Scientist: We start from a nanobody against an auto-transporter adhesin head GIN domain-containing protein from Chitinophagaceae. Numbering runs sequentially along each chain.
Target sequence: MKKQILLFIACFTGAMAFAQNAAKELFSNNSSRIAVNERAVNNLFSTTKGQTANLFLEGIGQLEILVNMNEWNEEKVRTIGGKLKGMEDAIITITQMDQPGSLIYEGSIISARKNSAFKITTSNGQVFFEKTEKDKIIVTD
Starting binder sequence: QVQLVESGGGLVQVGGSLRLSCVVSGSESFFNRLGWYRQAPGKRREMVADIFLFGTTIYAGSVKGRFTISRDNAKKTSYLQMNNVKPEDTGVYYCRLFFFGTYWGQGTQVTVSS

Predicted starting complex, target first:
Amino acid sequence: MKKQILLFIACFTGAMAFAQNAAKELFSNNSSRIAVNERAVNNLFSTTKGQTANLFLEGIGQLEILVNMNEWNEEKVRTIGGKLKGMEDAIITITQMDQPGSLIYEGSIISARKNSAFKITTSNGQVFFEKTEKDKIIVTD
Amino acid sequence: QVQLVESGGGLVQVGGSLRLSCVVSGSESFFNRLGWYRQAPGKRREMVADIFLFGTTIYAGSVKGRFTISRDNAKKTSYLQMNNVKPEDTGVYYCRLFFFGTYWGQGTQVTVSS
Repeated sequence: MKKQILLFIACFTGAMAFAQNAAKELFSNNSSRIAVNERAVNNLFSTTKGQTANLFLEGIGQLEILVNMNEWNEEKVRTIGGKLKGMEDAIITITQMDQPGSLIYEGSIISARKNSAFKITTSNGQVFFEKTEKDKIIVTD
Repeated sequence: QVQLVESGGGLVQVGGSLRLSCVVSGSESFFNRLGWYRQAPGKRREMVADIFLFGTTIYAGSVKGRFTISRDNAKKTSYLQMNNVKPEDTGVYYCRLFFFGTYWGQGTQVTVSS
């Protein structure tokens, strides 16, 4: 009983720490390009405003996204916007274009406190998070 | 503070052309999806065109082939080139930015006269 309680506490603590650090791990990770499961990205769009969506990134962990915006228009374009738990200034925005025979994703992950950012792109049906320098994709005042 | 300011609206004759501009200003606001929407009297606000951060564009069927959306990221500006305008194009045109939430401009009136 004591041995199992310690095991559960350690596993739970480790899992909690991993989940809380996934956003920071994403920005500190040296990979320039992370492949992301398309179905997992698609599932984010079933999350309503005010709820948390989860996205597993191989080698990084589980991103928790507090969704602030999930909008659809008549041309089957949806945009989800939110912030990463564990890094409140990190904003993720993903647009899905539902075209015949394919889904196209584009977006960004941007933090006011970091010089790096991520482009979200689709290539051959695969979604990628591509690390880049923030100044190369935005203009500041 | 993100702010969007539209300009370029006015009176245009059927078959004519008009170019709308939307300047995005504020702190470190970032472009992802930028859009133009319009609202005619008594109708819902509807999407006209979207342009994404990397240049992909989408148009409402009613304006495809006549309107062109573009963006100049260095100037934080979106443009809507309206060609061969029709009476149905009359309305208030709004610039829209998608980011953490959605942000709207104040709108610019376009009136198509015969």
How does the starting design sit?

Colleague: In the model, all three CDR loops touch the target. In CDR3, Arg96 forms a salt bridge with the target's Glu71, while Phe98, Phe99 and Phe100 cover its Met69, Thr79 and Ile91. CDR2 places Phe52 and Phe54 along the target's strands, and CDR1 brings Glu28 to its Lys134 and Asn32 to its Thr93 and Ser108. The structures and the binding effects are all computed estimates, and only experiments could confirm them.

Scientist: Take p.Phe30Ile in CDR1, where the phenylalanine has no steady target contact. Is its effect on interface affinity enhancing, neutral or detrimental?

Colleague: Neutral, by prediction, so the template stays as it is. Ile30 only grazes the target's Ile138. One greasy side chain replaces another where neither has much hold, which probably explains the small effect.

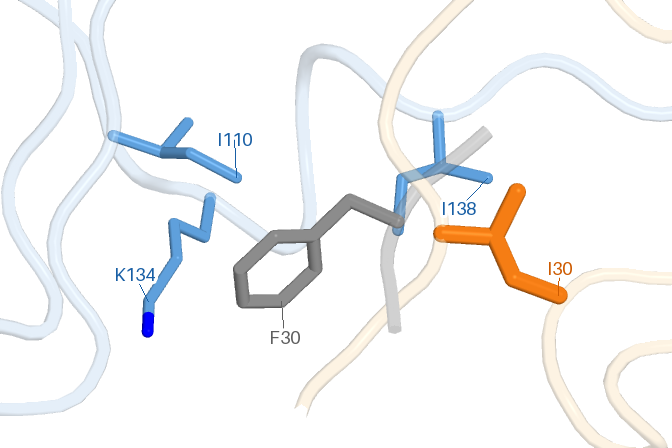
Close-up of p.Phe30Ile near the target's Ile110, Lys134 and Ile138, with the old side chain in gray, the new one in orange and target residues in blue. The close-ups each come from a single predicted structure, whose polar contacts are dashed; the discussion ignores those that don't recur across predictions.

Scientist: Next is p.Phe98Gln/p.Phe100Gln/p.Thr102Tyr in CDR3. Phe98 packs against the target's Met69 and Thr79. Phe100 covers Asn68, Gly82, Lys83 and Ile91, with a backbone hydrogen bond to Asn68. Thr102 lightly touches Met69 and Glu71. Does binding get better or worse?

Colleague: Much worse, most likely, and the template is unchanged. The model gives no trustworthy placement for the new side chains, so there are no contacts to compare. Swapping two aromatic rings for polar glutamines probably costs hydrophobic packing, though the three mutations can't be separated.

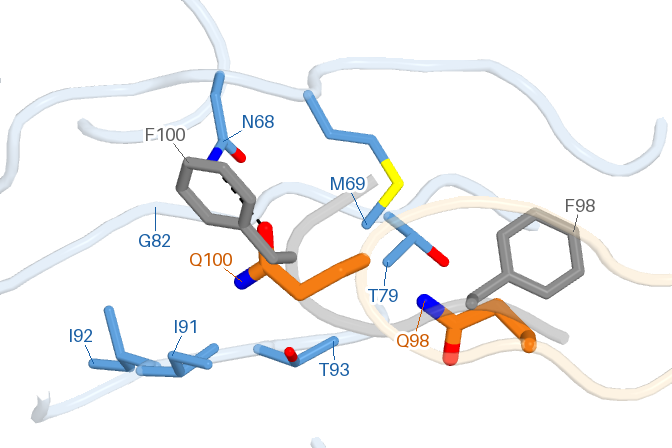
Close-up of p.Phe98Gln and p.Phe100Gln, with target residues including Asn68, Met69, Thr79 and Ile91.

Scientist: Does p.Glu28Leu weaken or strengthen the association? In CDR1, Glu28 pairs with the target's Lys134 and rests on Thr140.

Colleague: It is predicted to do neither, so we keep the template. Leu28 has no steady contact with the target. An uncharged side chain can't keep the salt bridge, so that bridge seems to contribute little in this pose.

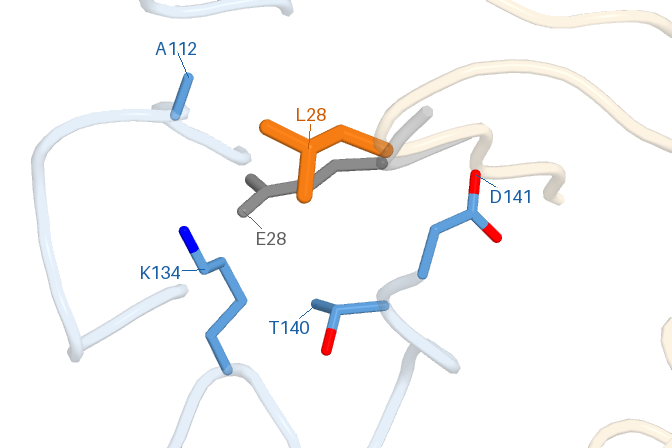
Close-up of p.Glu28Leu near the target's Ala112, Lys134, Thr140 and Asp141.

Scientist: How does p.Arg33Gly/p.Phe54Leu/p.Phe98Val change binding? Arg33 in CDR1 packs on the target's Val77 and hydrogen-bonds to Thr79. Phe54 in CDR2 lies on Glu106 and Lys119, and Phe98 in CDR3 on Met69 and Thr79.

Colleague: It is expected to erode binding, and the template holds. Gly33 touches nothing steadily, and Val98 keeps only Met69. Leu54 stays on Glu106, adds a backbone hydrogen bond there, and trades Lys119 for Thr121. Binder residues Phe99 and Phe100 also lose their backbone hydrogen bonds. Glycine has no side chain to replace arginine's contacts, a plausible part of the cost, but the design doesn't isolate it.

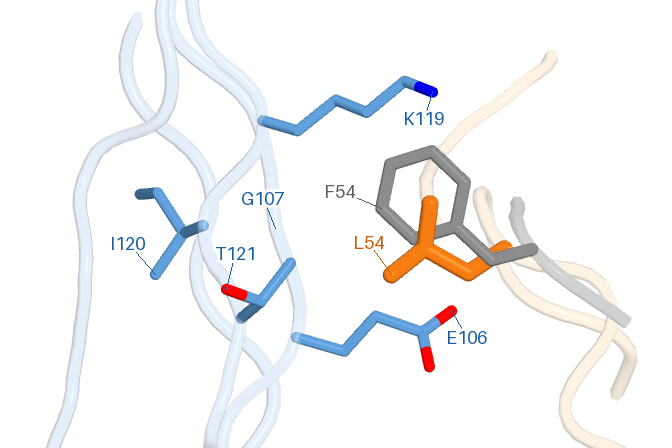
Close-up of p.Phe54Leu near the target's Glu106, Lys119 and Thr121.

Scientist: I'm deciding whether to order p.Tyr59Phe/p.Gly101Asn/p.Thr102Val. Tyr59 in CDR2 brushes the target's Glu75. In CDR3, Gly101 brushes Asn68 and Met69, and Thr102 brushes Met69 and Glu71. Is it better or worse than the template?

Colleague: Neither; it's predicted to be about the same, and the template remains. Phe59 loses its faint contact, Asn101 gains a hydrogen bond to the target's Asn68, and Val102 now packs on Met69 and Glu71. The contacts don't show why these gains bring no benefit.

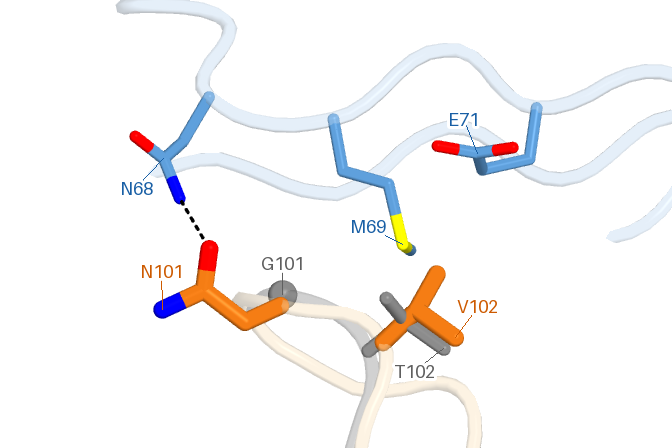
Close-up of p.Gly101Asn and p.Thr102Val near the target's Asn68, Met69 and Glu71.

Scientist: Classify p.Phe100Ser for me. This is the CDR3 phenylalanine over the target's Asn68, Gly82, Lys83 and Ile91, with the backbone bond to Asn68.

Colleague: Neutral, as modelled, so the template carries on. Ser100 keeps that backbone bond and still touches Ile91, but it is too small to reach Gly82 and Lys83. Binder Glu28 also picks up the target's Ala112. The ring itself may matter less here than its size suggests.

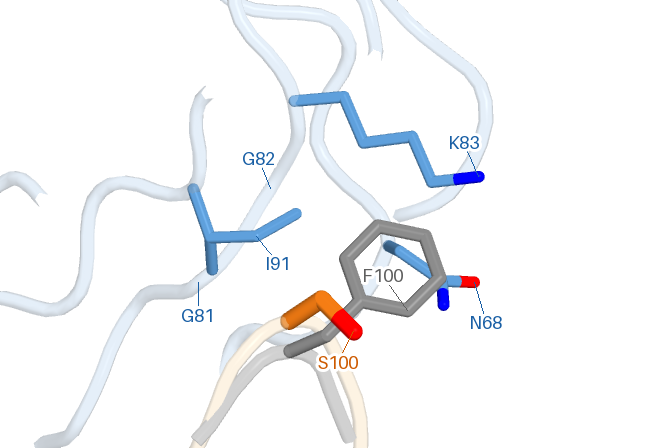
Close-up of p.Phe100Ser near the target's Asn68, Gly82, Lys83 and Ile91.

Scientist: Now p.Phe54Leu by itself, in CDR2, where Phe54 packs on the target's Glu106 and Lys119. Better or worse?

Colleague: Better, most likely, and Leu54 joins the template. It packs on the same two target residues, while binder Asp50 loses its hydrogen bond to Asn73. Nothing in these contacts explains the gain.

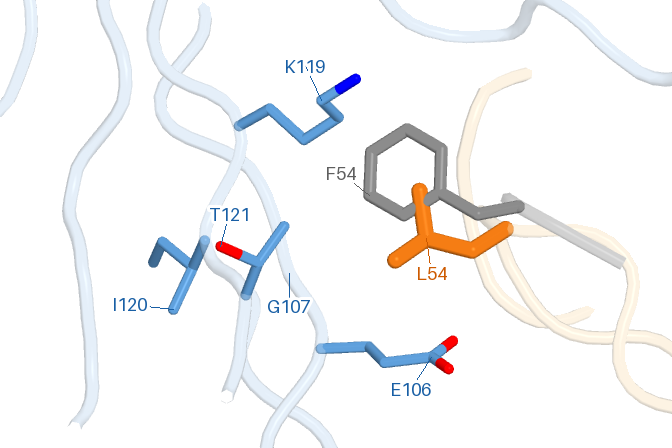
Close-up of p.Phe54Leu as a single mutation, near the target's Glu106, Lys119 and Thr121.

Scientist: On that template, does p.Thr56Met weaken or strengthen the association? Thr56, also in CDR2, only lightly touches the target's Met97 and Glu106.

Colleague: It is predicted to strengthen it, so Met56 is carried forward beside Leu54. Met56 packs properly on the target's Met97, and the backbone of binder Leu53 gains a hydrogen bond to Glu106. A longer, greasier side chain probably suits a methionine neighbor better than a short polar one.

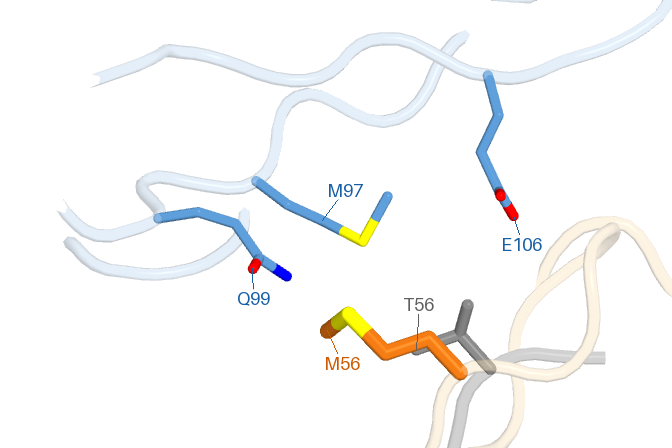
Close-up of p.Thr56Met near the target's Met97, Gln99 and Glu106.

Scientist: How does p.Glu28Val/p.Phe30Ile/p.Met56Thr change binding? Glu28 now touches the target's Ala112 and pairs with Lys134. Phe30 packs on Ile110, Ile137 and Ile138, and Met56 on Met97.

Colleague: It leaves predicted binding about as it is, and the template keeps Glu28, Phe30 and Met56. Val28 just grazes Val139, Ile30 keeps Ile110 and Ile137, and Thr56 packs on Met97 and hydrogen-bonds to Glu106. Binder Ser29 and Phe31 gain contacts around Val139, while Leu53 and Asn73 lose theirs with Ile138. Gains and losses may offset one another, but no single mutation can be judged.

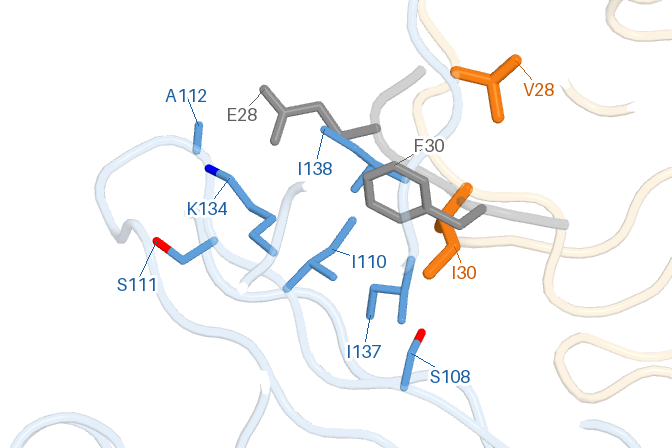
Close-up of p.Glu28Val and p.Phe30Ile, with target residues including Ile110, Lys134, Ile137 and Ile138.

Scientist: Should I order p.Asn32Ile? In CDR1, Asn32 packs on the target's Thr93 and hydrogen-bonds to both the backbone and the side chain of Ser108. Better or worse than the template?

Colleague: Worse; predicted binding drops sharply, and Asn32 stays. Ile32 only skims Ile91, Ser108 and Ile110, and the whole pose shifts. Isoleucine's side chain can't form hydrogen bonds, so losing those to Ser108 uncompensated is a likely cost.

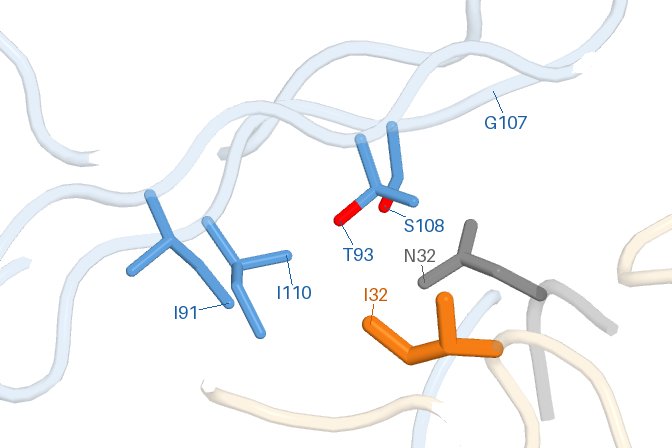
Close-up of p.Asn32Ile near the target's Ile91, Thr93, Ser108 and Ile110.

Scientist: Classify p.Phe30Ile/p.Asn32Ile/p.Met56Thr. The old contacts are Phe30 on the target's Ile110, Ile137 and Ile138, Asn32 on Thr93 and Ser108, and Met56 on Met97.

Colleague: Detrimental, and strongly so by prediction; the template is retained. Ile30 keeps Ile110 and Ile138, Ile32 packs on Thr93, and Thr56 touches Met97 and Glu106. The pose shifts again, and binder Glu28 loses its salt bridge to Lys134. The lost polar contacts of Asn32 may contribute, but the mutations came together.

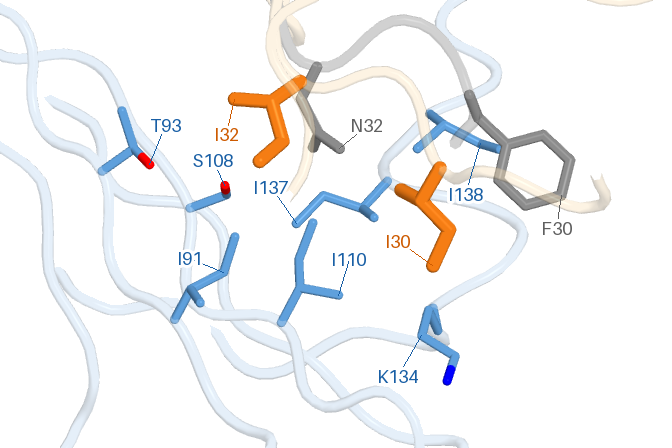
Close-up of p.Phe30Ile and p.Asn32Ile, with the old binder laid onto the new pose and target residues including Thr93, Ser108, Ile110 and Ile138.

Scientist: Then p.Ser29Leu/p.Phe30Ile/p.Asn32Ile, all in CDR1. Ser29 barely meets the target's Ile110, and Phe30 and Asn32 have the contacts just described. Does binding get better or worse?

Colleague: Better, most likely, and all three mutations enter the template. Leu29 forms a backbone-to-backbone hydrogen bond with the target's Val139. Ile30 holds Ile110, Ile137 and Ile138, and Ile32 packs on Thr93, Gly107 and Ser108. That closer packing may repay the hydrogen bonds Asn32 gave up. Leu29 could be what makes Ile32 workable, but no design tests it alone.

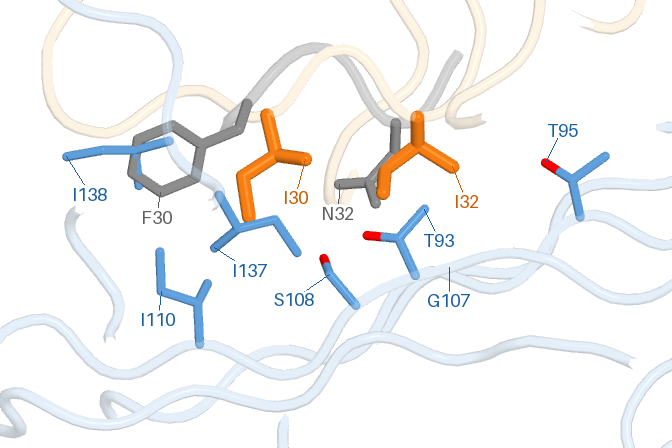
Close-up of p.Phe30Ile and p.Asn32Ile, with target residues including Thr93, Gly107, Ser108, Ile110 and Ile138.

Scientist: Does p.Arg96Tyr/p.Phe99Ile/p.Phe100Tyr in CDR3 weaken or strengthen the association? Arg96 pairs with the target's Glu71, and Phe99 packs on Ile91 and Ile110. Phe100 covers Asn68, Gly82, Lys83 and Ile91, with backbone bonds to Asn68 and Thr93.

Colleague: It is predicted to weaken it greatly, so the template stands. Tyr96 has no steady contact, Ile99 only skims Met69, and Tyr100 keeps just Ile91. Binder Glu28 also loses Lys134. Neutral tyrosine can't replace arginine's salt bridge, one likely cost among several that can't be split.

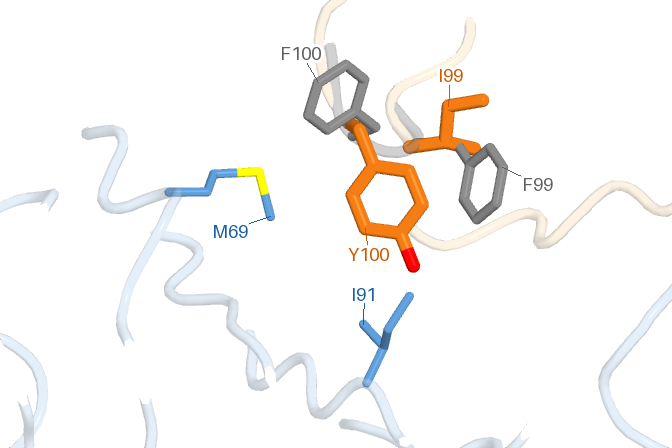
Close-up of p.Phe99Ile and p.Phe100Tyr, with the old binder laid onto the new pose, near the target's Met69 and Ile91.

Scientist: How does p.Ile30Val change binding? Ile30 in CDR1 sits on the target's Ile110, Ile137 and Ile138.

Colleague: It leaves predicted binding much as it was, and Ile30 stays. Val30 keeps all three contacts and adds Ser108, while binder Glu28 loses Ile138. Both side chains are branched and greasy, which probably makes them interchangeable here.

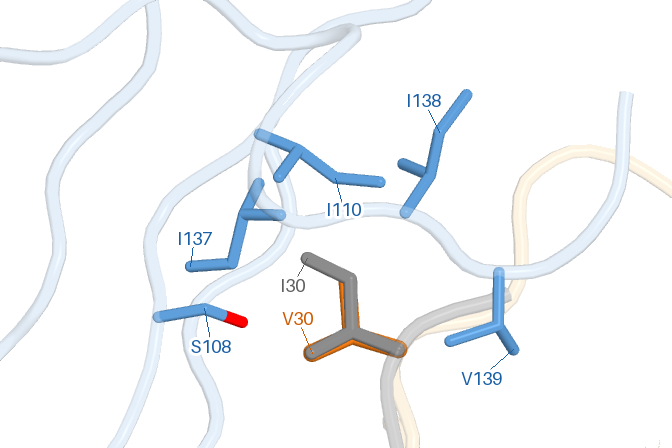
Close-up of p.Ile30Val near the target's Ser108, Ile110, Ile137 and Ile138.

Scientist: I'm weighing an order of p.Glu28Val. Glu28 now packs on the target's Lys134 and Ile138 and keeps its salt bridge to Lys134. Better or worse than the template?

Colleague: Worse; predicted binding falls steeply, and Glu28 is kept. Val28 merely grazes Val139, the pose shifts, and binder Ile32 comes away from Gly107 and Ser108. Valine has no charge to pair with Lys134. That loss looked harmless in the starting design, so the salt bridge seems to matter more with the new CDR1.

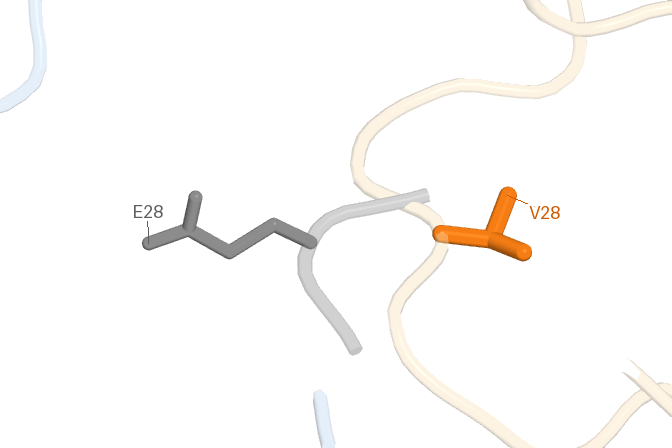
Close-up of p.Glu28Val, with the old binder laid onto the new pose and no target residue close enough to be drawn.

Scientist: Classify p.Phe31Leu, at the CDR1 phenylalanine that packs on the target's Val139.

Colleague: Detrimental, with a large predicted drop, so Phe31 remains. Leu31 still packs on Val139, but binder Ile32 loses Ser108, Leu53 loses Gly107 and Asn73 loses Val139. Leucine lacks the aromatic ring, yet these modest changes don't fully explain so large a drop.

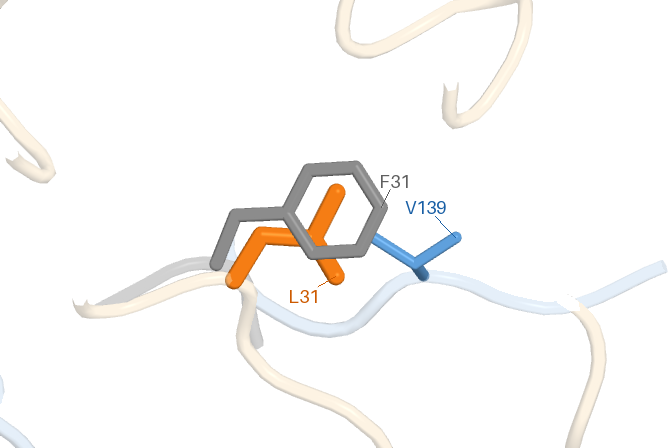
Close-up of p.Phe31Leu near the target's Val139.

Scientist: And p.Gly101Val in CDR3, where Gly101 lightly touches the target's Asn68 and Met69. Better or worse?

Colleague: Much worse, most likely, and Gly101 stays. Val101 packs on Asn68, and binder Phe99 gains a backbone bond to Thr93, but Phe100 loses its own to Asn68. The added bulk may disturb the neighboring backbone.

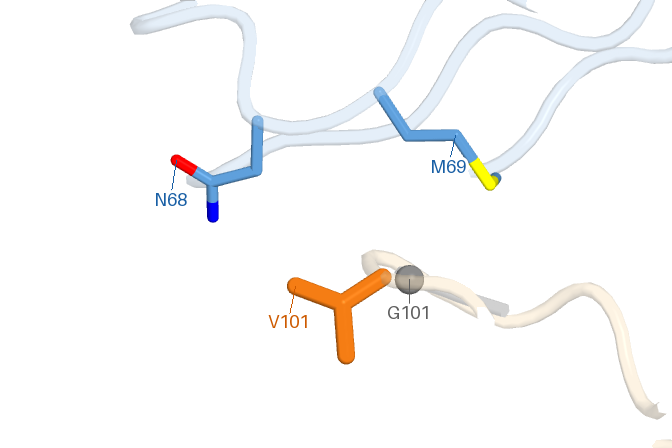
Close-up of p.Gly101Val near the target's Asn68 and Met69.

Scientist: Which design is best overall, then?

Colleague: The template holding p.Ser29Leu/p.Phe30Ile/p.Asn32Ile/p.Phe54Leu/p.Thr56Met, which is predicted to bind far better than the starting design.
Best design sequence: QVQLVESGGGLVQVGGSLRLSCVVSGSELIFIRLGWYRQAPGKRREMVADIFLLGMTIYAGSVKGRFTISRDNAKKTSYLQMNNVKPEDTGVYYCRLFFFGTYWGQGTQVTVSS

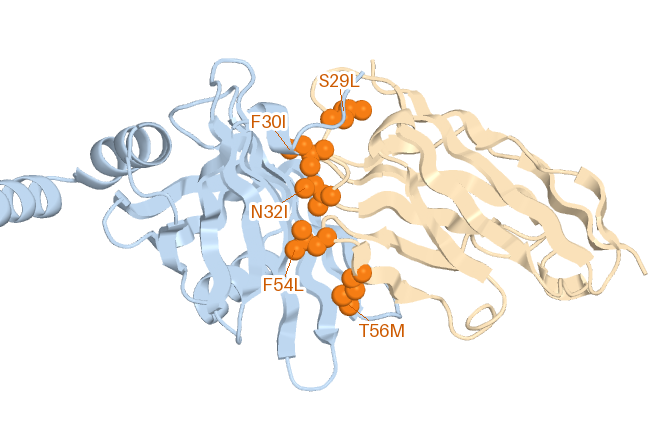
The whole final complex, with the target in pale blue, the binder in pale orange and the side chains that differ from the start as orange spheres.

Scientist: So what does this target want from a binder?

Colleague: The predictions favor a greasy CDR1 with one charge. Position 30 accepts phenylalanine, isoleucine or valine against the target's Ile110, Ile137 and Ile138. Phe31 is best left alone. Isoleucine at 32 is favored only alongside Leu29 and Ile30; without Leu29, both designs carrying it do badly. Once that loop is in place, keep Glu28 for Lys134.

In CDR2, the predictions favor leucine at 54 and methionine at 56, the latter near the target's Met97 and Gln99.

In CDR3, keep Arg96 opposite Glu71, and Phe98 and Phe99 on the hydrophobic patch around Met69 and Ile91. The support is indirect, since those positions changed only in combinations. Position 100 tolerated serine in the starting design, so its ring looks less critical. Avoid valine at 101, though asparagine was tolerated in a combination. Above all, retest a mutation whenever its neighbors change: positions 28 and 32 both gave different predictions in different templates.